The target is UPF0102 protein Cag_1992 from Chlorobium chlorochromatii, with the sequence: MNPPNSTCELGRQGEALAATYLQNEGYQILERNYRFRHNEIDLIALDGSTLCFVEVKARLSNKAGSPLDAVTVAKQREIIRAAQAYLTFSGQECDCRFDVIGVNVHAMHEARISSFTIEHIKDAFWVEQ

The starting antibody Fv, numbered sequentially along each chain, is: VH: QVQLVQSGAEVKKPGASVKVSCKASGYTFTKSTINWMRQAPGQGLEWMGWIASYNNRTKYADKFQGRVTFTLDTSISTAYMELSRLRSDDTAVYYCARLKPFMGGALVYWGQGTLVTVSS VL: DVVMTQSPLSLPVTLGQPASISCRSSQSLLYSSGRNSLHWYLQKPGQSPQLLIYKVSNRASGVPDRFSGSGSGTDFTLKISRVEAEDVGVYYCMQKSDNVYTFGQGTKLEIK

Folding the sequences together gives this model.
């Protein structure tokens, strides 16, 4: 089971699938690929009154472990910095959480993901005090 | 820094309505979630729902659905809770509260409470 | 429809002694990450509730270190290592899940 030649393209397709998943779950997508300096958040979405900062990991389904395991401490810090900037610029006082979505790829058809499952880890990591 | 000041005590008859206000100071109210709770005499805290000023959404606890309405007046940084068709068991202290980001939804800032007494 | 059950409901304690309050949820509060949105409040006589502990074990600003929280899943505990007179009041656990909040019944702590 081979991924496409570009992890960037697999990631992009995974992000689109994750966004669709969240919309089907009743979330409101606010931002895609939000950037602050060198930091990026894949998706920013509302779950009711809760603001979710989402990292998406597209991966082969052959037992890669939890998608949270693929989000390094350094990456978590990047996401946190971008989220804090987003809140500062928006001035929002809302409940916030950091989620990880694993897009587990089972099959590809003409370089597109044709079969997949979603693993959504809510509140996967947080701001250390 | 942030204070929530609620309206004064009210005495109401069964069947009436009450509207409790919650005024925020020290910040812009337009980007907050306000939660409402009540506490009957000698009883525990009960969540009534929330209103989110940043997306104009409300959530009401099932018990109060159809009798409670939350509104905001952002020009004066004030949230309102209106409870209709009052009964004697609606006698309680009513609280508003706000949260801070990244605290798991913990309610950090509480108003002083408003006693509503429903008696014939 | 999460129900939070506290025990004991009444807790008389000798000044200077430890106290422990249990909170149990009817459903696991554990997200896939192992995190819980479980908080503790103290309502002193005649006052509004005040936050003590958020997210199981984090002390709120200004809360003395004699207060600690622990637990996971369905079972949570608030401990006071040495009860002081100012600790008198009613303690509540609270959970948030699915944009809904639920309080425990409260535990009244009194000095005997």
């Amino acid at each position: 089971m081979n991924p496409p030649n570009s992890t960037c393209e697999l990631g992009r397709q995974g992000e689109a699938l994750a966004a669709t998943y969240l919309q089907n779950e009743g979330y409101q997508i606010l931002e895609r690929n939000y950037r602050f300096r060198h930091n990026e958040i894949d998706l920013i979405a509302l779950d009711g009154s809760t603001l979710c900062f989402v990292e998406v990991k597209a991966r082969l389904s052959n037992k890669a472990g939890s998608p949270l395991d693929a989000v390094t401490v350094a990456k978590q810090r990047e996401i946190i910095r971008a989220a804090q900037a987003y809140l500062t610029f928006s001035g929002q006082e809302c409940d916030c959480r950091f989620d990880v979505i694993g897009v587990n790829v089972h099959a590809m058809h003409e370089a597109r993901i044709s079969s997949f499952t979603i693993e959504h880890i809510k509140d996967a990591f947080w701001v250390e005090q | 820094q942030v204070q929530l000041v609620q309206s004064g005590a009210e005495v109401k008859k069964p069947g009436a309505s009450v509207k409790v206000s919650c005024k925020a100071s020290g910040y812009t109210f337009t980007k907050s979630t306000i939660n409402w709770m009540r506490q009957a005499p000698g009883q525990g805290l009960e969540w009534m729902g929330w209103i989110a000023s940043y997306n104009n959404r409300t959530k009401y606890a099932d018990k109060f659905q159809g009798r409670v309405t939350f509104t905001l007046d952002t020009s004066i940084s004030t949230a309102y809770m209106e409870l209709s068709r009052l009964r004697s068991d609606d006698t309680a202290v009513y609280y508003c509260a706000r949260l801070k980001p990244f605290m798991g939804g913990a309610l950090v800032y509480w108003g002083q409470g408003t006693l509503v007494t429903v008696s014939s | 429809d999460v129900v939070m059950t506290q025990s004991p409901l009444s807790l008389p304690v000798t000044l200077g002694q430890p106290a422990s309050i249990s909170c149990r949820s009817s459903q696991s509060l554990l997200y896939s990450s192992g995190r819980n949105s479980l908080h503790w409040y103290l309502q002193k006589p005649g006052q509004s509730p005040q936050l003590l502990i958020y997210k199981v074990s984090n002390r709120a600003s200004g809360v003395p270190d004699r207060f600690s929280g622990s637990g996971s899943g369905t079972d949570f505990t608030l401990k006071i290592s040495r009860v002081e007179a100012e600790d008198v009041g009613v303690y509540y656990c609270m959970q948030k899940s699915d944009n809904v909040y639920t309080f425990g019944q409260g535990t009244k702590l009194e000095i005997k």

All structures here are predicted, and every outcome reflects a computed rating of the interface rather than a measurement.

The first trial makes heavy-chain V108L in CDR-H3, where the valine has no lasting contact with the target. Predicted binding is stronger, and the variant becomes the parent, the design on which further mutations are made. Leu108 has no lasting contact either, so the contacts do not explain the gain.

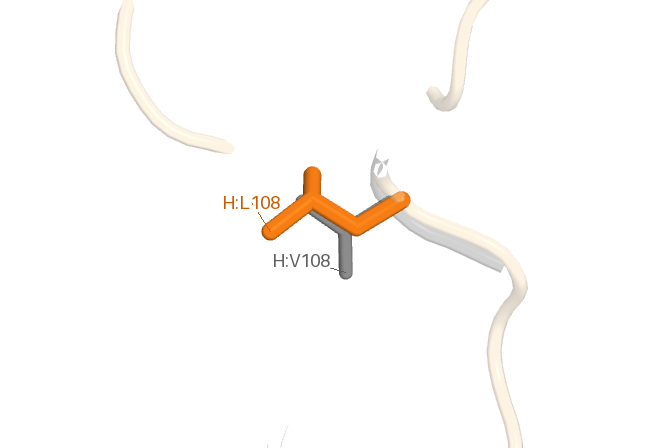
Heavy-chain V108L, with the old side chain gray and the new one orange; target residues, blue in close-ups, are too distant to appear. The close-ups each come from a single predicted structure, whose polar contacts are dashed; a bond that most other predictions lack is treated as absent in the text.

Trial 2 combines heavy-chain L99P + light-chain Y31R. The CDR-H3 leucine rests against target Cys94 and Asp95, and the CDR-L1 tyrosine against target Lys122 and Asp123. The pair ranks about level with the parent and is set aside. Proline keeps both of leucine's partners, while arginine only grazes those of tyrosine, suggesting that neither original side chain is essential.

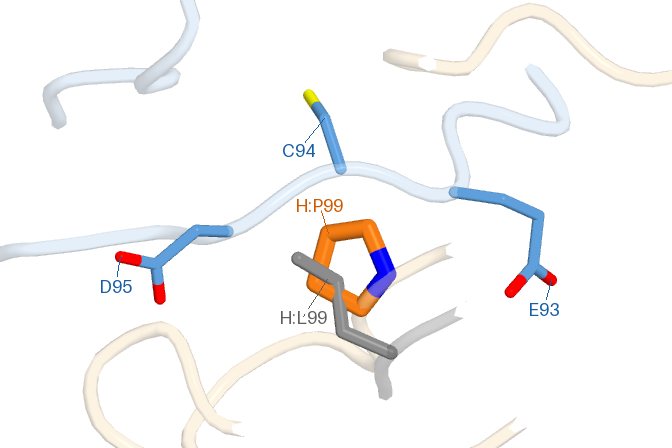
Heavy-chain L99P with target Glu93, Cys94 and Asp95.

In trial 3, light-chain R35I replaces a CDR-L1 arginine lying against target Trp126. Predicted binding hardly changes, and the parent stays. Isoleucine makes no steady contact, but heavy-chain Thr30 gains a hydrogen bond to target Glu93 as heavy-chain Tyr27 loses one. The arginine's contact appears dispensable in this parent.

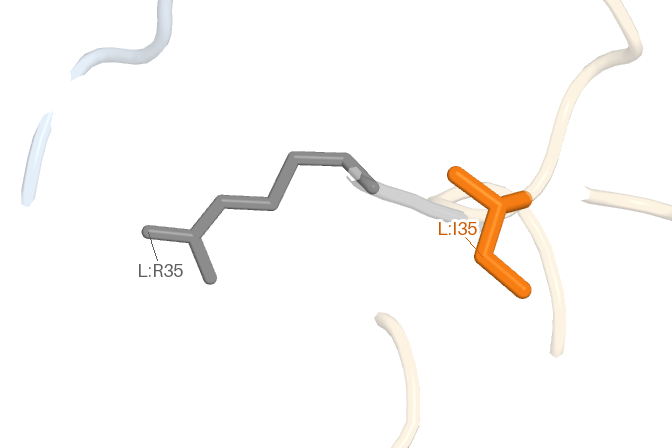
Light-chain R35I, with the old binder overlaid on the new pose and no target residue near enough to draw.

Trial 4 introduces heavy-chain P101F + light-chain R35Y, where the CDR-H3 proline touches target Leu87 and the arginine touches target Trp126. The predicted loss is large, and both are discarded. Each aromatic ring keeps its predecessor's partner, but the heavy chain loses hydrogen bonds to target Glu93 and Ser49. Added bulk may shift the loops, although neither mutation can be blamed alone.

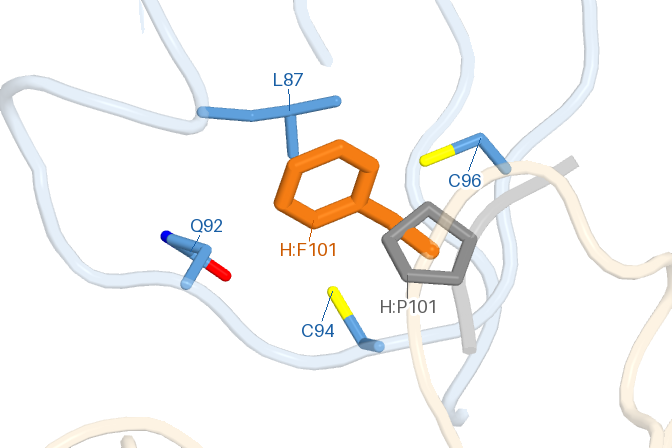
Heavy-chain P101F with target Leu87, Gln92, Cys94 and Cys96.

Trial 5 joins heavy-chain A52N + L99P + light-chain S32P. The CDR-H2 alanine grazes target Ser49, the leucine meets target Cys94 and Asp95, and the CDR-L1 serine brushes target Ile121 and Lys122. The combination ranks higher and becomes the parent. Heavy-chain Asn52 hydrogen-bonds to the backbone of target Gly48, light-chain Pro32 sits against target Ile121, and heavy-chain Pro99 makes only faint contact. Nearby, heavy-chain Tyr54 reaches target Leu30, and heavy-chain Asn55 bonds to target Gln28. An amide facing backbone and a nonpolar ring facing isoleucine are plausible contributors, but their effects are not separated.

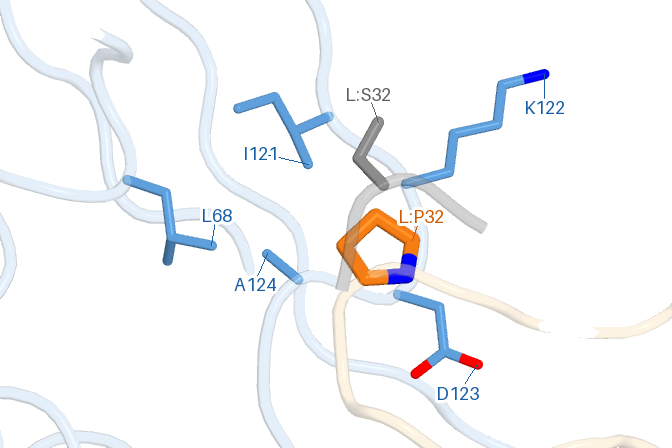
Light-chain S32P with target Leu68 and Ile121 through Ala124.

Trial 6 makes heavy-chain F102L in CDR-H3, where the phenyl ring lies among target Leu87, Cys96, Phe98, Trp126 and Val127. The variant is comparable by the score and is not retained. Leucine touches only target Trp126 and Gln129; new heavy-chain contacts with target Gln92 and Glu93 may offset the reduced hydrophobic coverage.

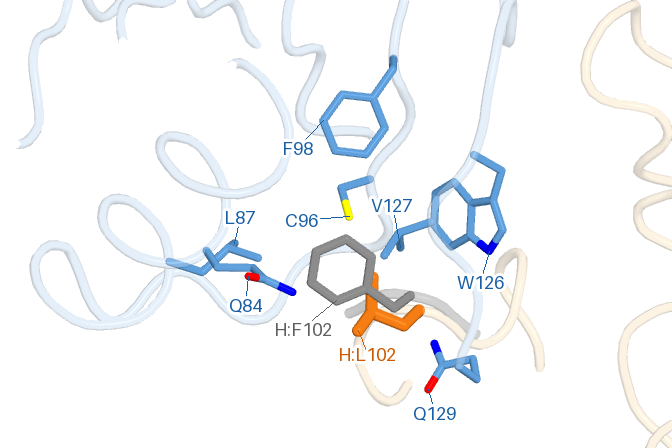
Heavy-chain F102L with target residues including Leu87, Phe98, Trp126 and Gln129.

In trial 7, heavy-chain T33V alters a CDR-H1 threonine adjoining target Ser49. It is predicted to boost binding slightly and is carried forward. Valine, with a methyl in place of the hydroxyl, keeps that contact, while the backbone of heavy-chain Gly104 gains a hydrogen bond to target Asp95. The position seems to need the branched shape more than the polar group.

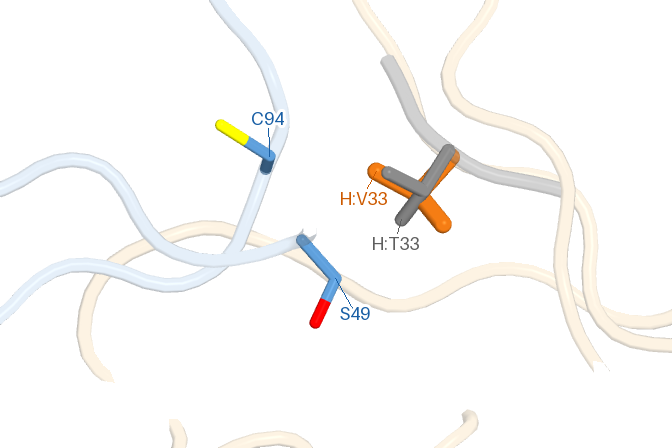
Heavy-chain T33V with target Ser49 and Cys94.

Trial 8 applies heavy-chain V33T + L108V + light-chain R35N. The valine touches target Ser49, and the leucine has no steady partner. In this parent, the arginine forms a salt bridge with target Asp123, bonds to the backbone of target Cys96 and leans on target Trp126. Predicted binding is about the same, so the parent stands. Threonine keeps the serine contact, and asparagine hydrogen-bonds to the aspartate while still touching the tryptophan. A neutral amide may therefore suffice, though the contacts do not explain why reversing two earlier gains costs so little.

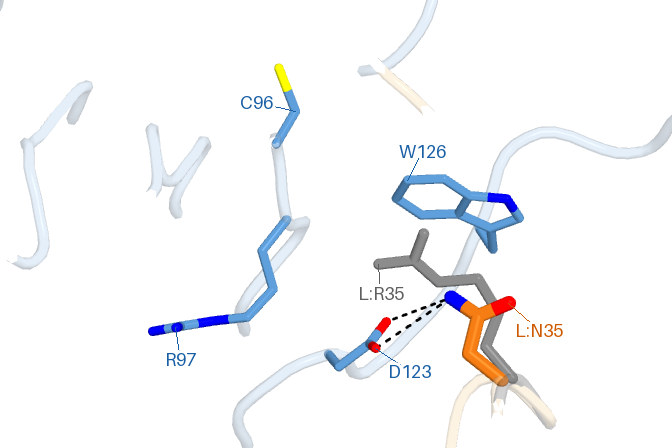
Light-chain R35N with target Cys96, Arg97, Asp123 and Trp126.

Trial 9 repeats heavy-chain F102L on the current parent, whose phenylalanine contacts target Leu87, Cys96, Phe98 and Trp126. The ranking is essentially unchanged, and phenylalanine stays. Leucine keeps all these partners except Phe98, supporting the inference that this hydrophobic patch does not require an aromatic ring.

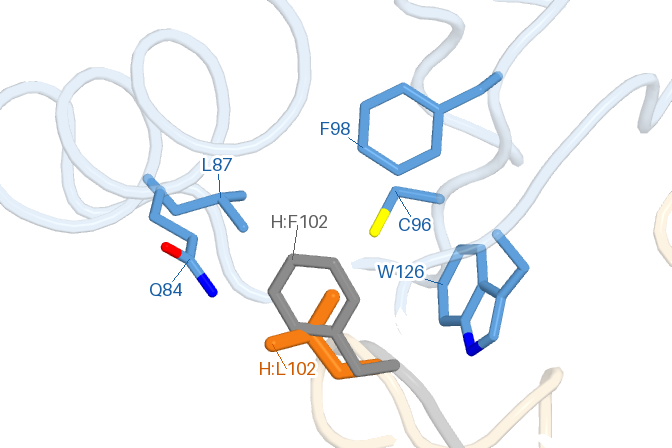
Heavy-chain F102L with target Gln84, Leu87, Cys96, Phe98 and Trp126.

Heavy-chain N56G + G104S make up trial 10. The CDR-H2 asparagine has no steady contact, while the CDR-H3 glycine bonds through its backbone to target Asp95. Neither gain nor loss is predicted, and the pair is dropped. Serine merely brushes the aspartate, so that hydrogen bond probably contributes little.

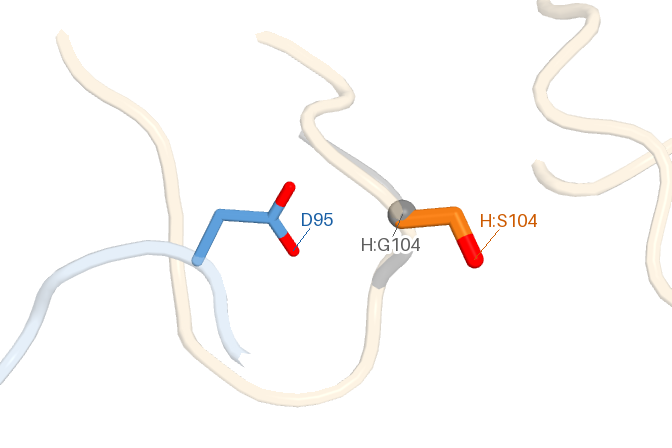
Heavy-chain G104S with target Asp95.

Trial 11 pairs heavy-chain P101V + light-chain P32H. The first proline rests on target Glu93, the second on target Ile121 and Ala124. The variant ranks alongside the parent, which is kept. Valine adds contact with target Leu87 and a backbone hydrogen bond to target Glu93, and histidine extends to target Leu68. Losing proline's rigidity may cancel these additions.

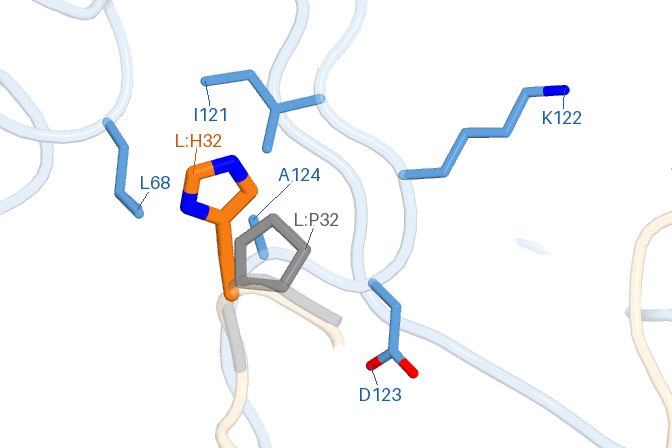
Light-chain P32H with target Leu68 and Ile121 through Ala124.

Trial 12 makes light-chain Y31R + N58Y. The original tyrosine touches target Asp123, whereas the CDR-L2 asparagine has no lasting partner. Slightly superior by the score, this design becomes the parent. Light-chain Arg31 stays against the aspartate, and light-chain Tyr58 lies along target Glu128 and hydrogen-bonds to it. Tyrosine's longer reach and arginine's positive charge may both suit this acidic surface, but neither is tested alone.

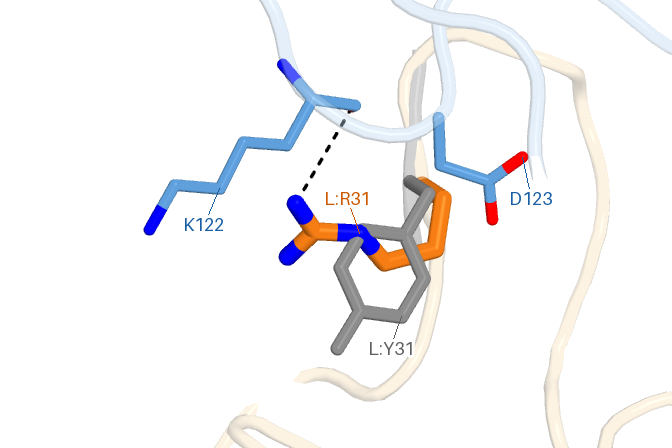
Light-chain Y31R with target Lys122 and Asp123.

In trial 13, light-chain P32W replaces the proline touching target Ile121 and Asp123. Predicted binding holds steady, and proline remains. Tryptophan covers target Ile121 and Ala124, and light-chain Arg31 gains a salt bridge to target Asp123. Together with the histidine result, this suggests room for larger rings but little reward for them.

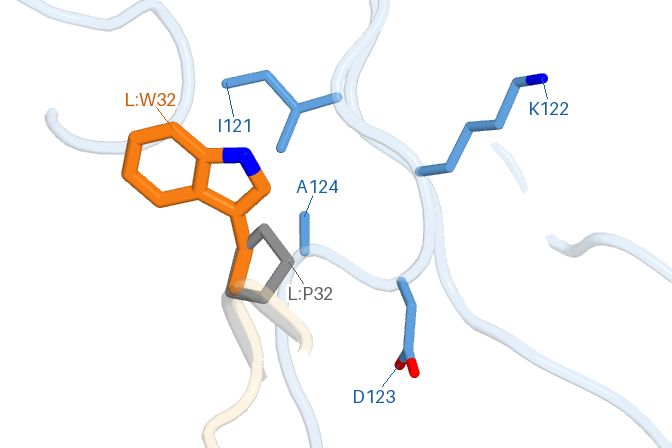
Light-chain P32W with target Ile121 through Ala124.

Trial 14 tests heavy-chain G104S alone, at a glycine that now only skims target Asp95. The result is a near tie, leaving the parent in place. Serine makes glancing contact with target Asp95 and Trp126, so its hydroxyl apparently finds no useful partner.

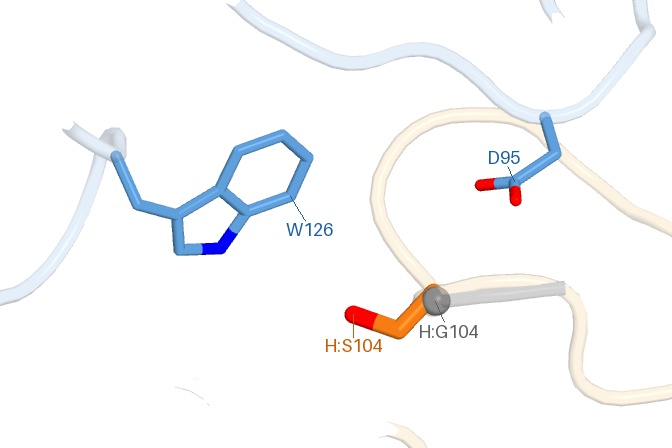
Heavy-chain G104S with target Asp95 and Trp126.

Trial 15 introduces heavy-chain K100Y at a CDR-H3 lysine in marginal contact with target Glu93. The ranking scarcely moves, and the mutation is not kept. Tyrosine only grazes target Glu93 and Cys94. Light-chain Tyr58 also loses its hold on target Glu128, suggesting that this interaction is modest or is offset by new heavy-chain contacts.

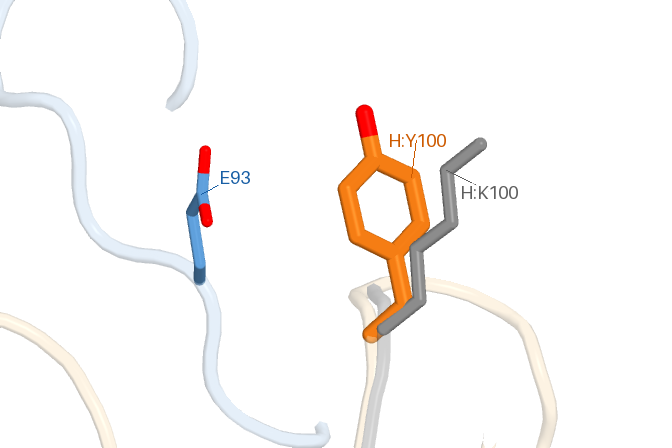
Heavy-chain K100Y with target Glu93.

Trial 16 combines heavy-chain K31Y + light-chain R35W. The CDR-H1 lysine lies against target Gly91 and Gln92 and shares a backbone hydrogen bond with target Glu93; the arginine engages target Cys96, Asp123 and Trp126. Predicted binding is slightly weaker, and the parent is retained. Tyrosine preserves the lysine's contacts. Tryptophan touches target Asp123 and Trp126 but lacks the salt bridge and the bond to target Cys96, and light-chain Ser33 shifts its hydrogen bonding away from the aspartate's side chain. Poorer polar pairing may explain the loss, though the mutations are not separated and isoleucine is tolerated here in an earlier parent.

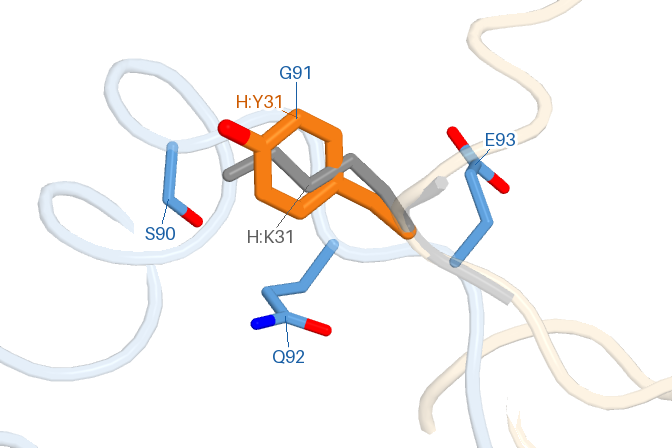
Heavy-chain K31Y with target Ser90 through Glu93.

The best design is that of trial 12, which ranks far higher than the start. It carries heavy-chain T33V + A52N + L99P + V108L and light-chain Y31R + S32P + N58Y, giving the sequence: VH: QVQLVQSGAEVKKPGASVKVSCKASGYTFTKSVINWMRQAPGQGLEWMGWINSYNNRTKYADKFQGRVTFTLDTSISTAYMELSRLRSDDTAVYYCARPKPFMGGALLYWGQGTLVTVSS VL: DVVMTQSPLSLPVTLGQPASISCRSSQSLLRPSGRNSLHWYLQKPGQSPQLLIYKVSYRASGVPDRFSGSGSGTDFTLKISRVEAEDVGVYYCMQKSDNVYTFGQGTKLEIK

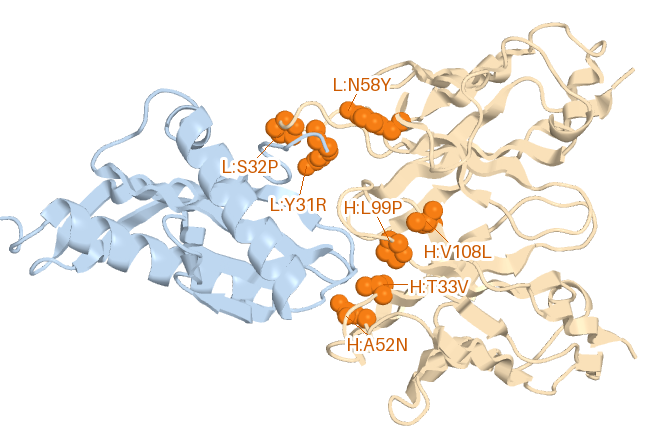
The final complex, with the target pale blue, the binder pale orange and side chains that differ from the start as orange spheres.

Overall, the predictions favor a binder that meets the target's acidic residues with positive charges: heavy-chain Arg98 at target Glu93, and light-chain Lys96, Arg35 and Lys55 at target Asp95, Asp123 and Glu128, respectively. Of these, only Arg35 is varied, and it can be replaced in some settings. Around target Asp47 to Thr50, the modelled interface uses hydrogen-bonding amides at heavy-chain 52 and light-chain 99, with heavy-chain Trp50 and a small branched residue, preferably valine, at heavy-chain 33.

The target's nonpolar patches are matched by heavy-chain Tyr54 at Leu30 and Leu46, phenylalanine or leucine at heavy-chain 102 near Leu87 and Trp126, and light-chain Pro32 at Ile121. The predictions also favor leucine at heavy-chain 108 and, slightly, light-chain Arg31 together with Tyr58. They give little reward for added bulk alone, and weigh against the combinations that place an aromatic residue at light-chain 35, above all when phenylalanine also occupies heavy-chain 101.